# Reading a minibinder interface with a MIP18 family-like protein

The target is a MIP18 family-like domain-containing protein.

Target sequence: MSEETTEGTRPSDLVRDTLPDEESTPQPDQGSAPTVSLPTVDDVVEAMKDVIDPELMVNVVDLGLVYGIQIDDDANVTIDMTLTSPTCPLTDRLEYDTQTVLEGIVNSVAINWVWLPPWGLERITPDGRQQLQAIGFNV

Starting minibinder, 64 residues: PPAFRSREERERELVLLRIFGRRLLFDIELVAEQPSGEHVEAVRRSAEDFRDHARDFLERLAAQ

Predicted structure:
Amino acid sequence: MSEETTEGTRPSDLVRDTLPDEESTPQPDQGSAPTVSLPTVDDVVEAMKDVIDPELMVNVVDLGLVYGIQIDDDANVTIDMTLTSPTCPLTDRLEYDTQTVLEGIVNSVAINWVWLPPWGLERITPDGRQQLQAIGFNV
Amino acid sequence: PPAFRSREERERELVLLRIFGRRLLFDIELVAEQPSGEHVEAVRRSAEDFRDHARDFLERLAAQ
Repeated sequence: MSEETTEGTRPSDLVRDTLPDEESTPQPDQGSAPTVSLPTVDDVVEAMKDVIDPELMVNVVDLGLVYGIQIDDDANVTIDMTLTSPTCPLTDRLEYDTQTVLEGIVNSVAINWVWLPPWGLERITPDGRQQLQAIGFNV
Repeated sequence: PPAFRSREERERELVLLRIFGRRLLFDIELVAEQPSGEHVEAVRRSAEDFRDHARDFLERLAAQ
């Protein structure tokens, strides 16, 4: 036990303790990983309108399948999303399509699949209803 | 309910009925894995949606 060459006690290492705030700093953006500039939620929503549910042939935003979008300071995006009826092949397809439509807009994207609250027809937007009606659905 | 106005309308409604049936089965599996109040409520809603759409579909089919 006799190795006490520890050095270790640096006030600077524990510093953050004297400052009570942590979000008081704007960002230290340095382009250290700036493959893209920071998108807005609206930028992501508009891109997601190119991701089509292959059963209903309407985009996932107008079907009401996107429950949330979170974007961090490095442009990593998480999308809370559901399906009209969950199946494994559909999740793989929509993950691929989502990555494709956001390429060049975000640093990374991941879908957080959520199954509650369950999706229903009431979540379809007016534009989504118009599109479904035009192709023969009675919604 | 009125009869289906075309074969295409009937096929579209069948797509919706299939969607709700799969939703119900998925929600039942959620309860089977983890019977929480949220999962039980999801089954109730999915079952009501499926029942209502199936009843409407069958009534419209019988009106042909």

All structures and changes in binding described here are computer predictions, not laboratory measurements.

## The middle of helix 1

Can a small polar side chain stand in for arginine, as in R23S? On the binder's first helix, R23 hydrogen-bonds to the backbone of target L83 and T84 and rests against P86 and P118.

The mutant ranks far worse than the starting design, which remains the running best. The prediction no longer places the binder with confidence. Serine is probably too short to reach those backbone groups or to cover the two prolines.

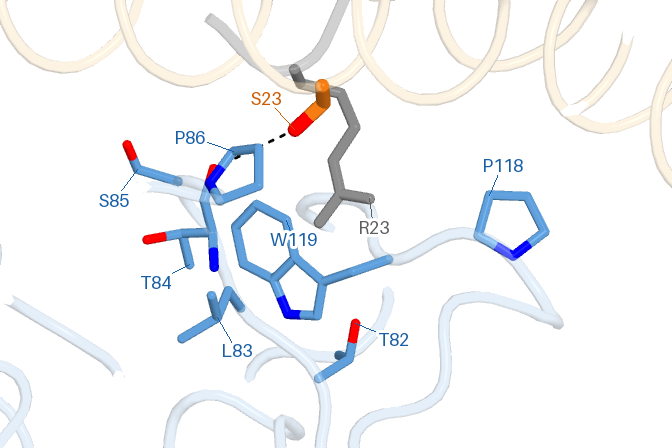
R23S near target L83, T84, P86 and P118, with the old side chain in gray, the new one in orange and target residues in blue. Here and below, any dashes link polar atoms that lie close in one sampled model; a bond that most other predictions lack is treated as absent in the text.

## Helix 2

Binder H39 lies against target L116. Would the more hydrophobic side chain of H39M suit that leucine?

Predicted binding is reduced. The binder adopts a different pose, in which M39 touches target P89 instead. Histidine may help set the position of helix 2, although the rearrangement makes a local cause hard to identify.

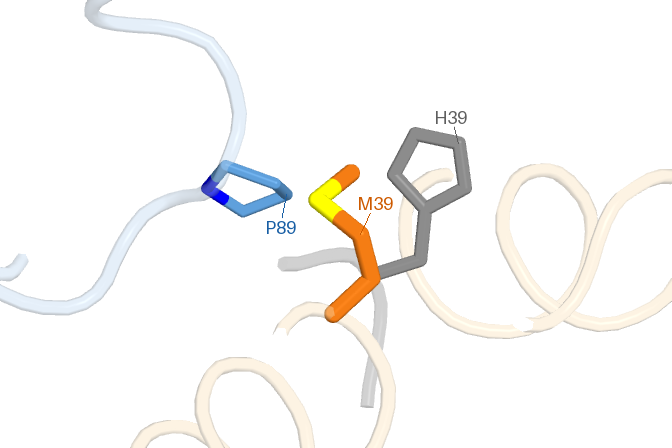
H39M beside target P89, with the old binder laid onto the new pose.

What happens with A42Y, which puts a large aromatic ring where a binder alanine meets target P118?

This mutant comes out behind in the prediction. The pose changes here too, and Y42 settles against target C88. A likely reading is that the original arrangement leaves too little room for tyrosine beside P118.

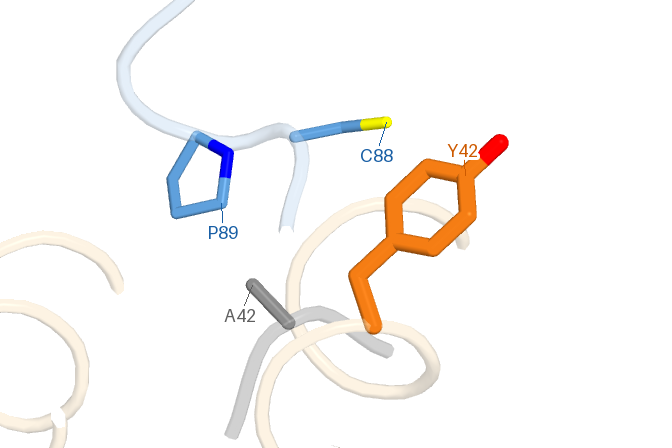
A42Y near target C88 and P89, with the old binder overlaid on the new pose.

## The hydrophobic face of helix 1

Binder V15 touches the ring of target F137. Does it matter if V15T exchanges one of its methyl groups for a hydroxyl?

Predicted binding is essentially unchanged, and the mutation is not kept. T15 still meets F137, presumably because threonine has nearly the same branched shape as valine.

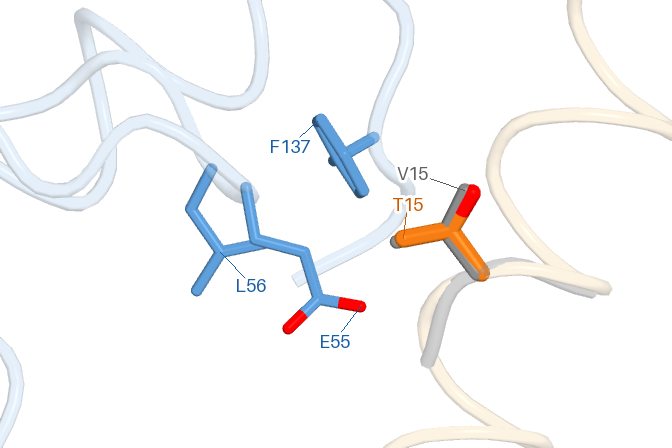
V15T with target E55, L56 and F137.

How does F26L fare, given that the binder's phenylalanine sits against target P86 and W115?

It ranks about level with the running best, so F26 stays. Leucine keeps both partners while nearby contacts adjust: binder L30 reaches W115, and binder R23 trades its hydrogen bond to the T84 backbone for one to the W115 backbone. An aromatic ring appears dispensable here when another hydrophobic group fills in.

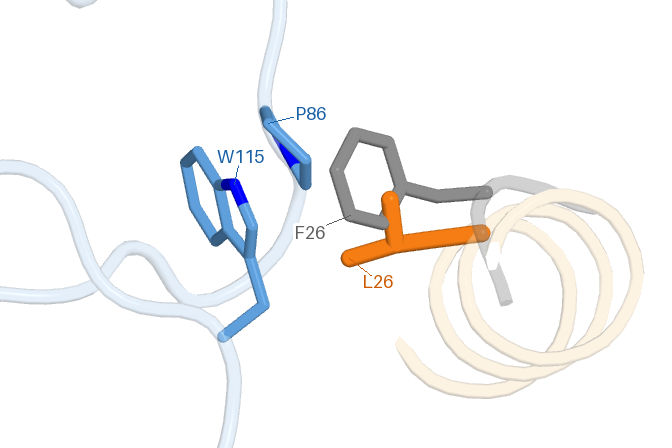
F26L beside target P86 and W115.

Binder L16 also contacts target F137. What comes of offering that ring an aromatic partner through L16F?

The ranking hardly moves, and leucine is retained. F16 spreads across target L56, L121, F137 and V139, yet the wider footprint brings no predicted advantage. The contacts alone do not explain why.

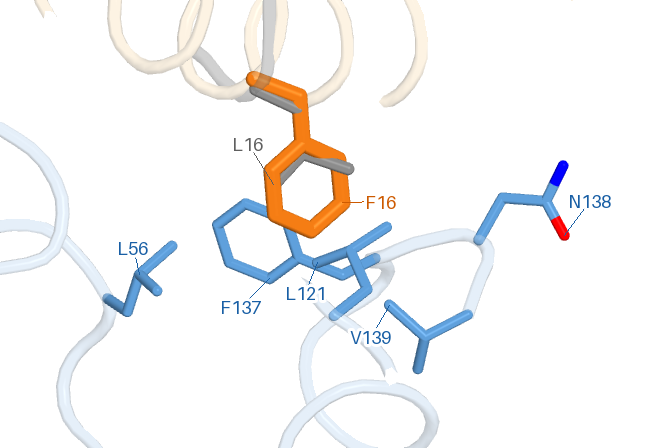
L16F among target L56, L121, F137 and V139.

## Across the two helices

What does F20H/E38G/A42L do to a binder whose F20 rests on target L121, E38 on L116 and A42 on P118?

The combination is predicted to destabilize the complex. In the altered pose, H20 only grazes target S85, G38 has no consistent partner, and L42 meets P89. A more polar ring, a helix-weakening glycine and extra bulk at position 42 could each contribute.

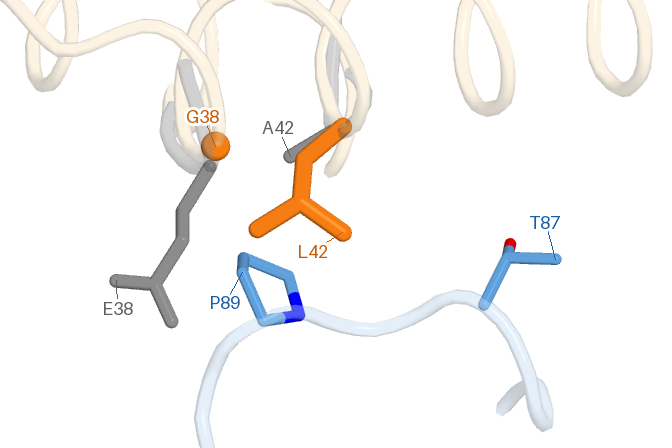
A42L and E38G with target T87 and P89, the old binder superimposed on the new pose.

Can the binder exchange three arginines at once, in R12V/R22D/R23N? R12 hydrogen-bonds to the backbone of target I135 and touches G136 and F137, R22 forms a salt bridge with E55, and R23 bonds to the backbone of L83 and T84.

Predicted binding is greatly reduced, and no reliable pose emerges. All three replacements are shorter and give up a positive charge. Since R23S alone has a similar effect, losing R23 may be enough, and little can be concluded about the other two positions.

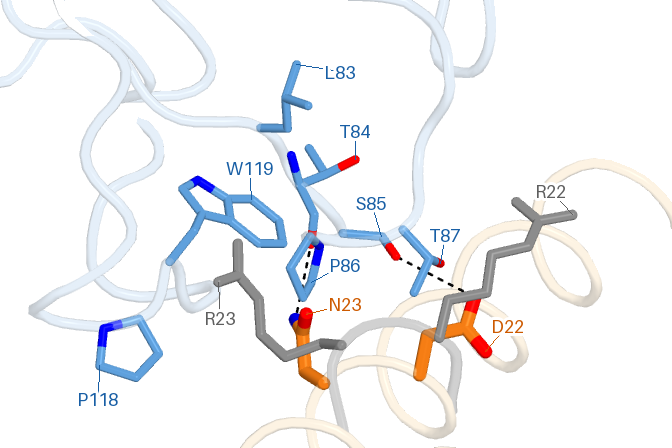
R23N and R22D near target L83, T84, S85 and P86.

Would bulky, more hydrophobic side chains serve in R12L/R23Y/F26W? These replace binder R12 at target I135 to F137, R23 at the L83 and T84 backbone, and F26 at P86 and W115.

The mutant falls far behind in the prediction, with the binder's placement left uncertain. Tyrosine cannot reproduce arginine's array of hydrogen-bond donors, which is one plausible cause, but the three mutations cannot be separated.

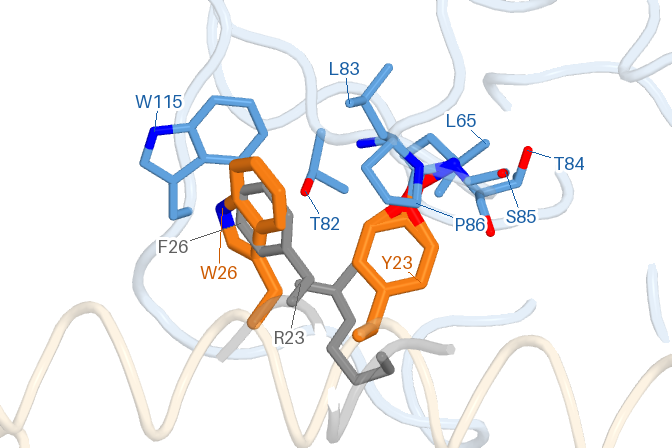
R23Y and F26W with target L83, T84, P86 and W115.

What about E13L/F26Q/A42T? Binder E13 hydrogen-bonds to the backbone of target N138, F26 covers P86 and W115, and A42 meets P118.

This mutant ranks far worse and yields no trustworthy arrangement of the two proteins. Leucine has no side-chain hydrogen bond to offer, glutamine brings polarity to a hydrophobic contact, and threonine adds a branch where alanine fits. Any of these might be responsible.

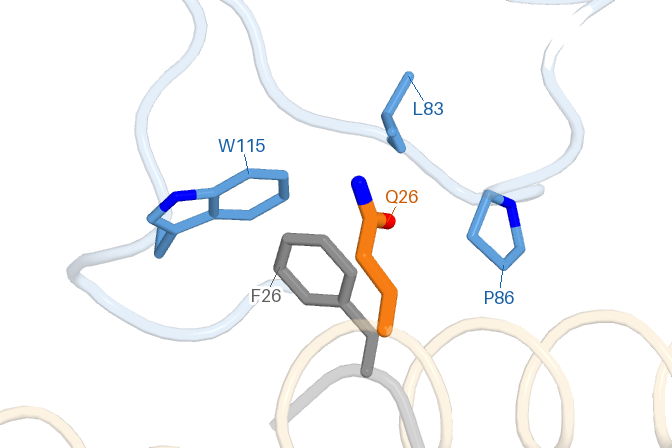
F26Q near target L83, P86 and W115.

## Helix 1 from position 13 to position 19

Binder I19 nestles against target L56 and T84. How does the interface respond to a serine there, in I19S?

Predicted binding is reduced, so the starting design is still the running best. The mutant has no dependable pose to inspect, but serine probably leaves a gap where isoleucine supplies nonpolar surface.

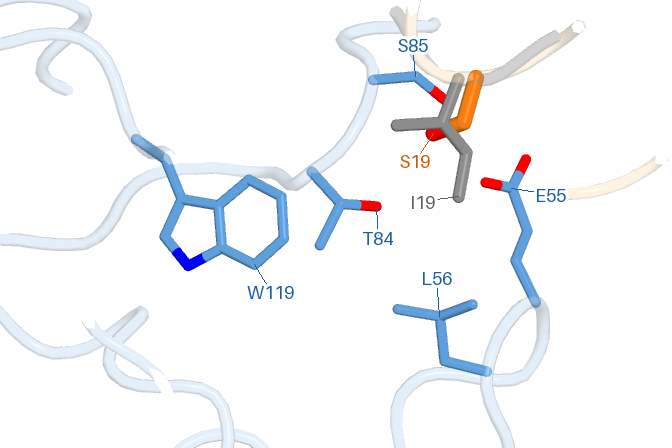
I19S with target E55, L56 and T84.

What follows from E13N, which shortens and neutralizes the binder glutamate that bonds to the backbone of target N138?

The mutant ranks far better and becomes the running best. N13 hydrogen-bonds to the backbones of both G136 and N138 and lies against F137 and N138. Binder E9 also gains a hydrogen bond to N138. Asparagine's amide can both donate and accept hydrogen bonds, whereas a charged glutamate only accepts, so it probably matches this exposed backbone more fully.

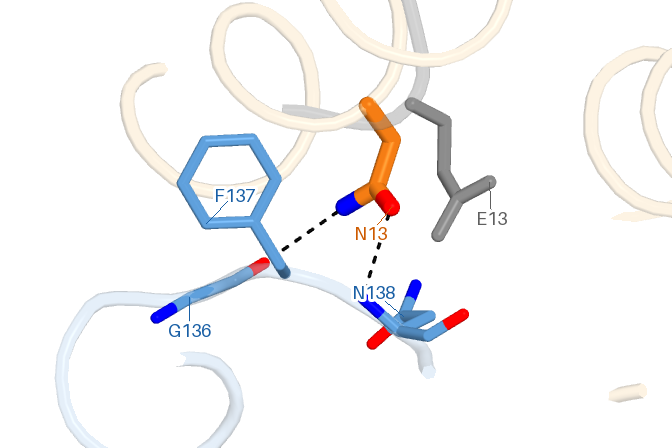
E13N beside target G136, F137 and N138.

With N13 now in place, does V15T behave differently? The binder's valine still contacts target F137.

Once more the prediction is about even, and valine stays. This time T15 merely brushes target E55, which suggests that the contact between position 15 and F137 contributes little.

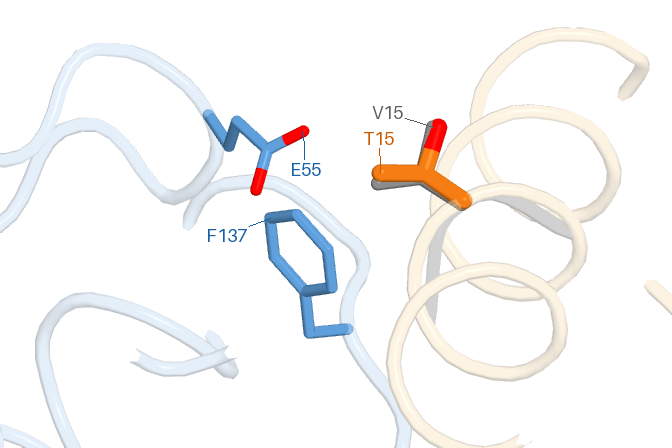
V15T with target E55 and F137.

Binder N13 bonds to the backbone of target G136 and N138. What if N13Q carries the same amide on a side chain one carbon longer?

The mutant ranks worse, and asparagine is kept. Q13 holds on to N138 but loses the G136 hydrogen bond and the contact with F137. Length seems to matter along with chemistry, since glutamine and glutamate have the same reach and both miss G136.

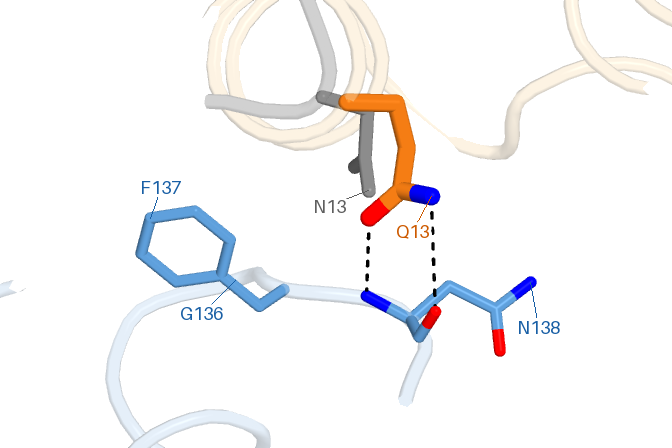
N13Q beside target G136, F137 and N138.

## Around the target's W115 to E122 segment

How does R22D/D49W/H53I compare with the running best? Binder R22 makes a salt bridge with target E55 and a hydrogen bond to S85. On helix 2, D49 sits near the similarly charged target E122, and H53 has no lasting contact.

The combination is predicted to stabilize the complex, and all three mutations join E13N in the running best. W49 lies across target P118, W119 and G120, while D22 only skims S85 and T87, and I53 scarcely reaches L121. Binder R23 switches from the L83 and T84 backbone to that of W115.

Replacing a repulsive charge with a broad ring is a plausible source of the gain, but no mutant isolates D49W. The set succeeds in the prediction without the R22 salt bridge, which does not show that removing it helps.

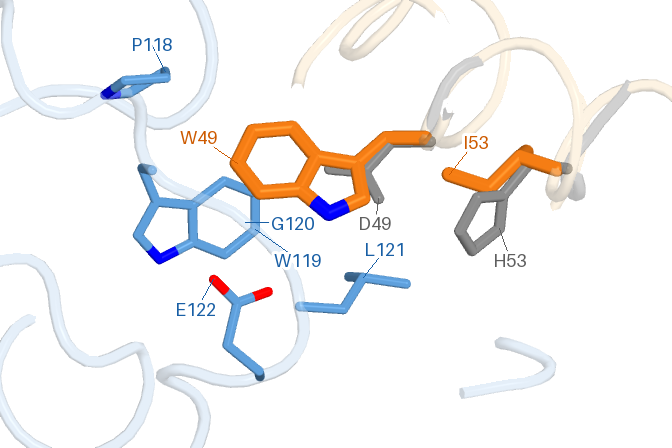
D49W and H53I with target P118, W119, G120, L121 and E122.

What is the effect of F20L/D22S/R23Y? Binder F20 now spans target W119, G120 and L121, D22 lightly touches S85 and T87, and R23 bonds to the W115 backbone while leaning on P118.

Predicted binding drops sharply, and the mutations are discarded. L20 retains only L121, S22 meets P86, and Y23 bonds to the L83 backbone while contacting T84, P86 and W119. These new contacts apparently cannot compensate for losing the arginine, the phenylalanine's wider coverage, or both, and D22S may also play a part.

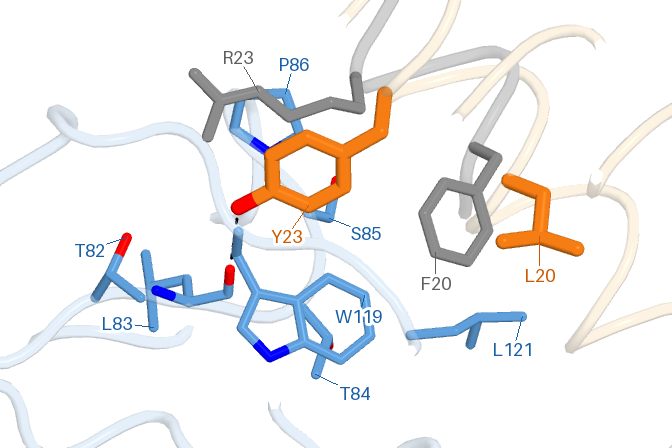
R23Y and F20L near target L83, T84, P86, W119 and L121.

Binder L30 touches target L116. Can a polar side chain take its place, as in L30Q?

The mutant comes out behind in the prediction, so leucine remains. Q30 finds no steady partner, and binder R23 returns from the W115 backbone to L83 and T84. The contact between the two leucines probably helps seat this end of helix 1.

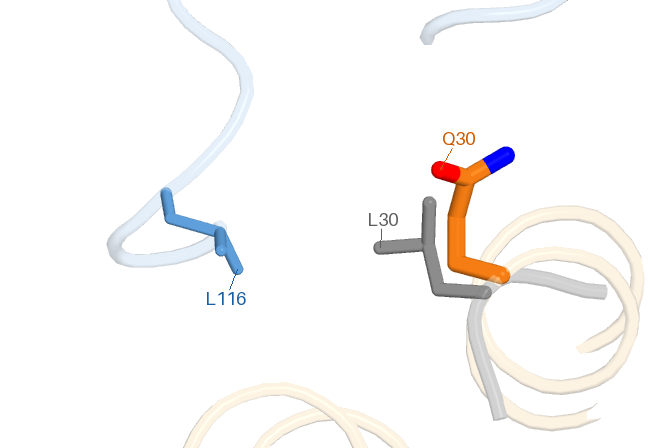
L30Q beside target L116.

## Along the length of helix 1

How does E9H/I19Q/D27W fare? Binder E9 touches target G136 and hydrogen-bonds to N138, I19 lies against E55, L56 and T84, and D27 just grazes P118.

It ranks far worse and is not carried forward. The pose shifts, with H9 bonding to the G136 backbone and W27 covering W115, P118 and W119. However, Q19 keeps only E55, and binder N13 loses its hold on N138. A cost for polarity at position 19 would agree with I19S, though either of the other mutations could also displace the helix.

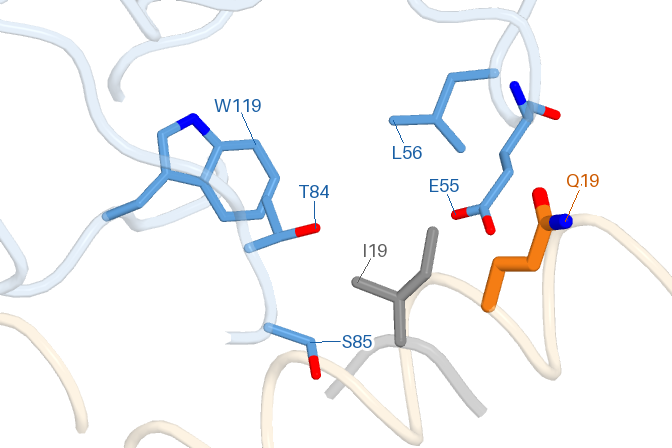
I19Q with target E55, L56 and T84.

What does L16F do in the present running best, where the binder's leucine makes only glancing contact with target L121, F137, N138 and V139?

Here it is predicted to destabilize the complex strongly, and L16 stays. F16 presses against L56, F137 and V139, but binder E9 loses its hydrogen bond to N138, N13 its packing against N138, and R12 its contact with G136. The same mutation is neutral in the starting design, so the ring may interfere with an arrangement around N138 that arises only with the intervening mutations.

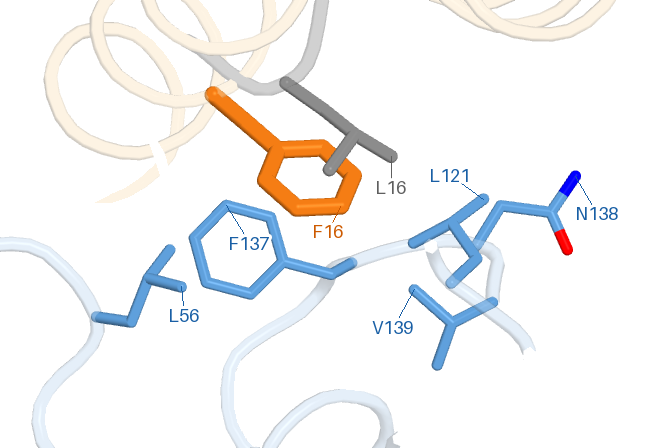
L16F among target L56, F137, N138 and V139.

## The whole interface

The best design overall is E13N/R22D/D49W/H53I. It ranks far better than the start, and its interface is predicted with confidence.

Final sequence: PPAFRSREERERNLVLLRIFGDRLLFDIELVAEQPSGEHVEAVRRSAEWFRDIARDFLERLAAQ

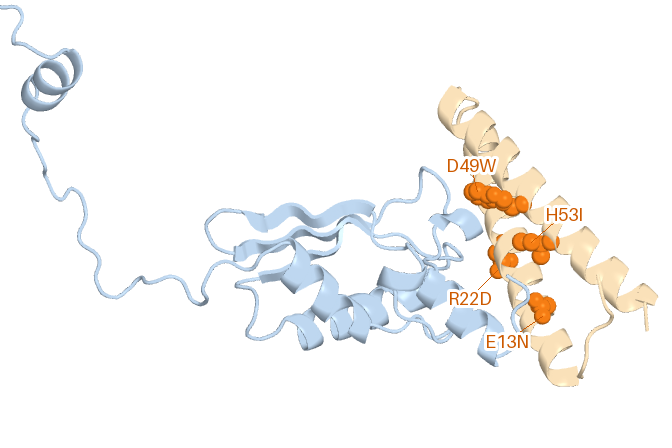
The final complex, with the target in pale blue, the binder in pale orange and side chains that differ from the start as orange spheres.

The predictions favor polar side chains that fit the target's exposed backbone. The clearest case is asparagine at binder position 13, which bridges target G136 and N138 and outranks both glutamate and glutamine, with binder E9 and R12 engaging the same stretch. Arginine is favored at position 23, where it reaches the backbone of target W115 or of L83 and T84. Every mutant lacking it ranks far worse, though only R23S tests it alone.

Around these hydrogen bonds, the predictions favor hydrophobic contacts: binder I19 against target L56 and T84, L30 against L116, and phenylalanine or leucine at position 26 against P86 and W115. Binder F20 and W49 cover target P118 to L121, but their support comes only from combined mutations, so W49 is best kept together with D22 and I53. Position 15 accepts valine or threonine.

The predictions disfavor polar replacements at binder positions 19 and 30, a bulky side chain at 42, methionine in place of H39 and, in the final design, phenylalanine at 16. A side chain that touches more of the target does not necessarily improve predicted binding, especially when contacts around target N138 are lost along the way.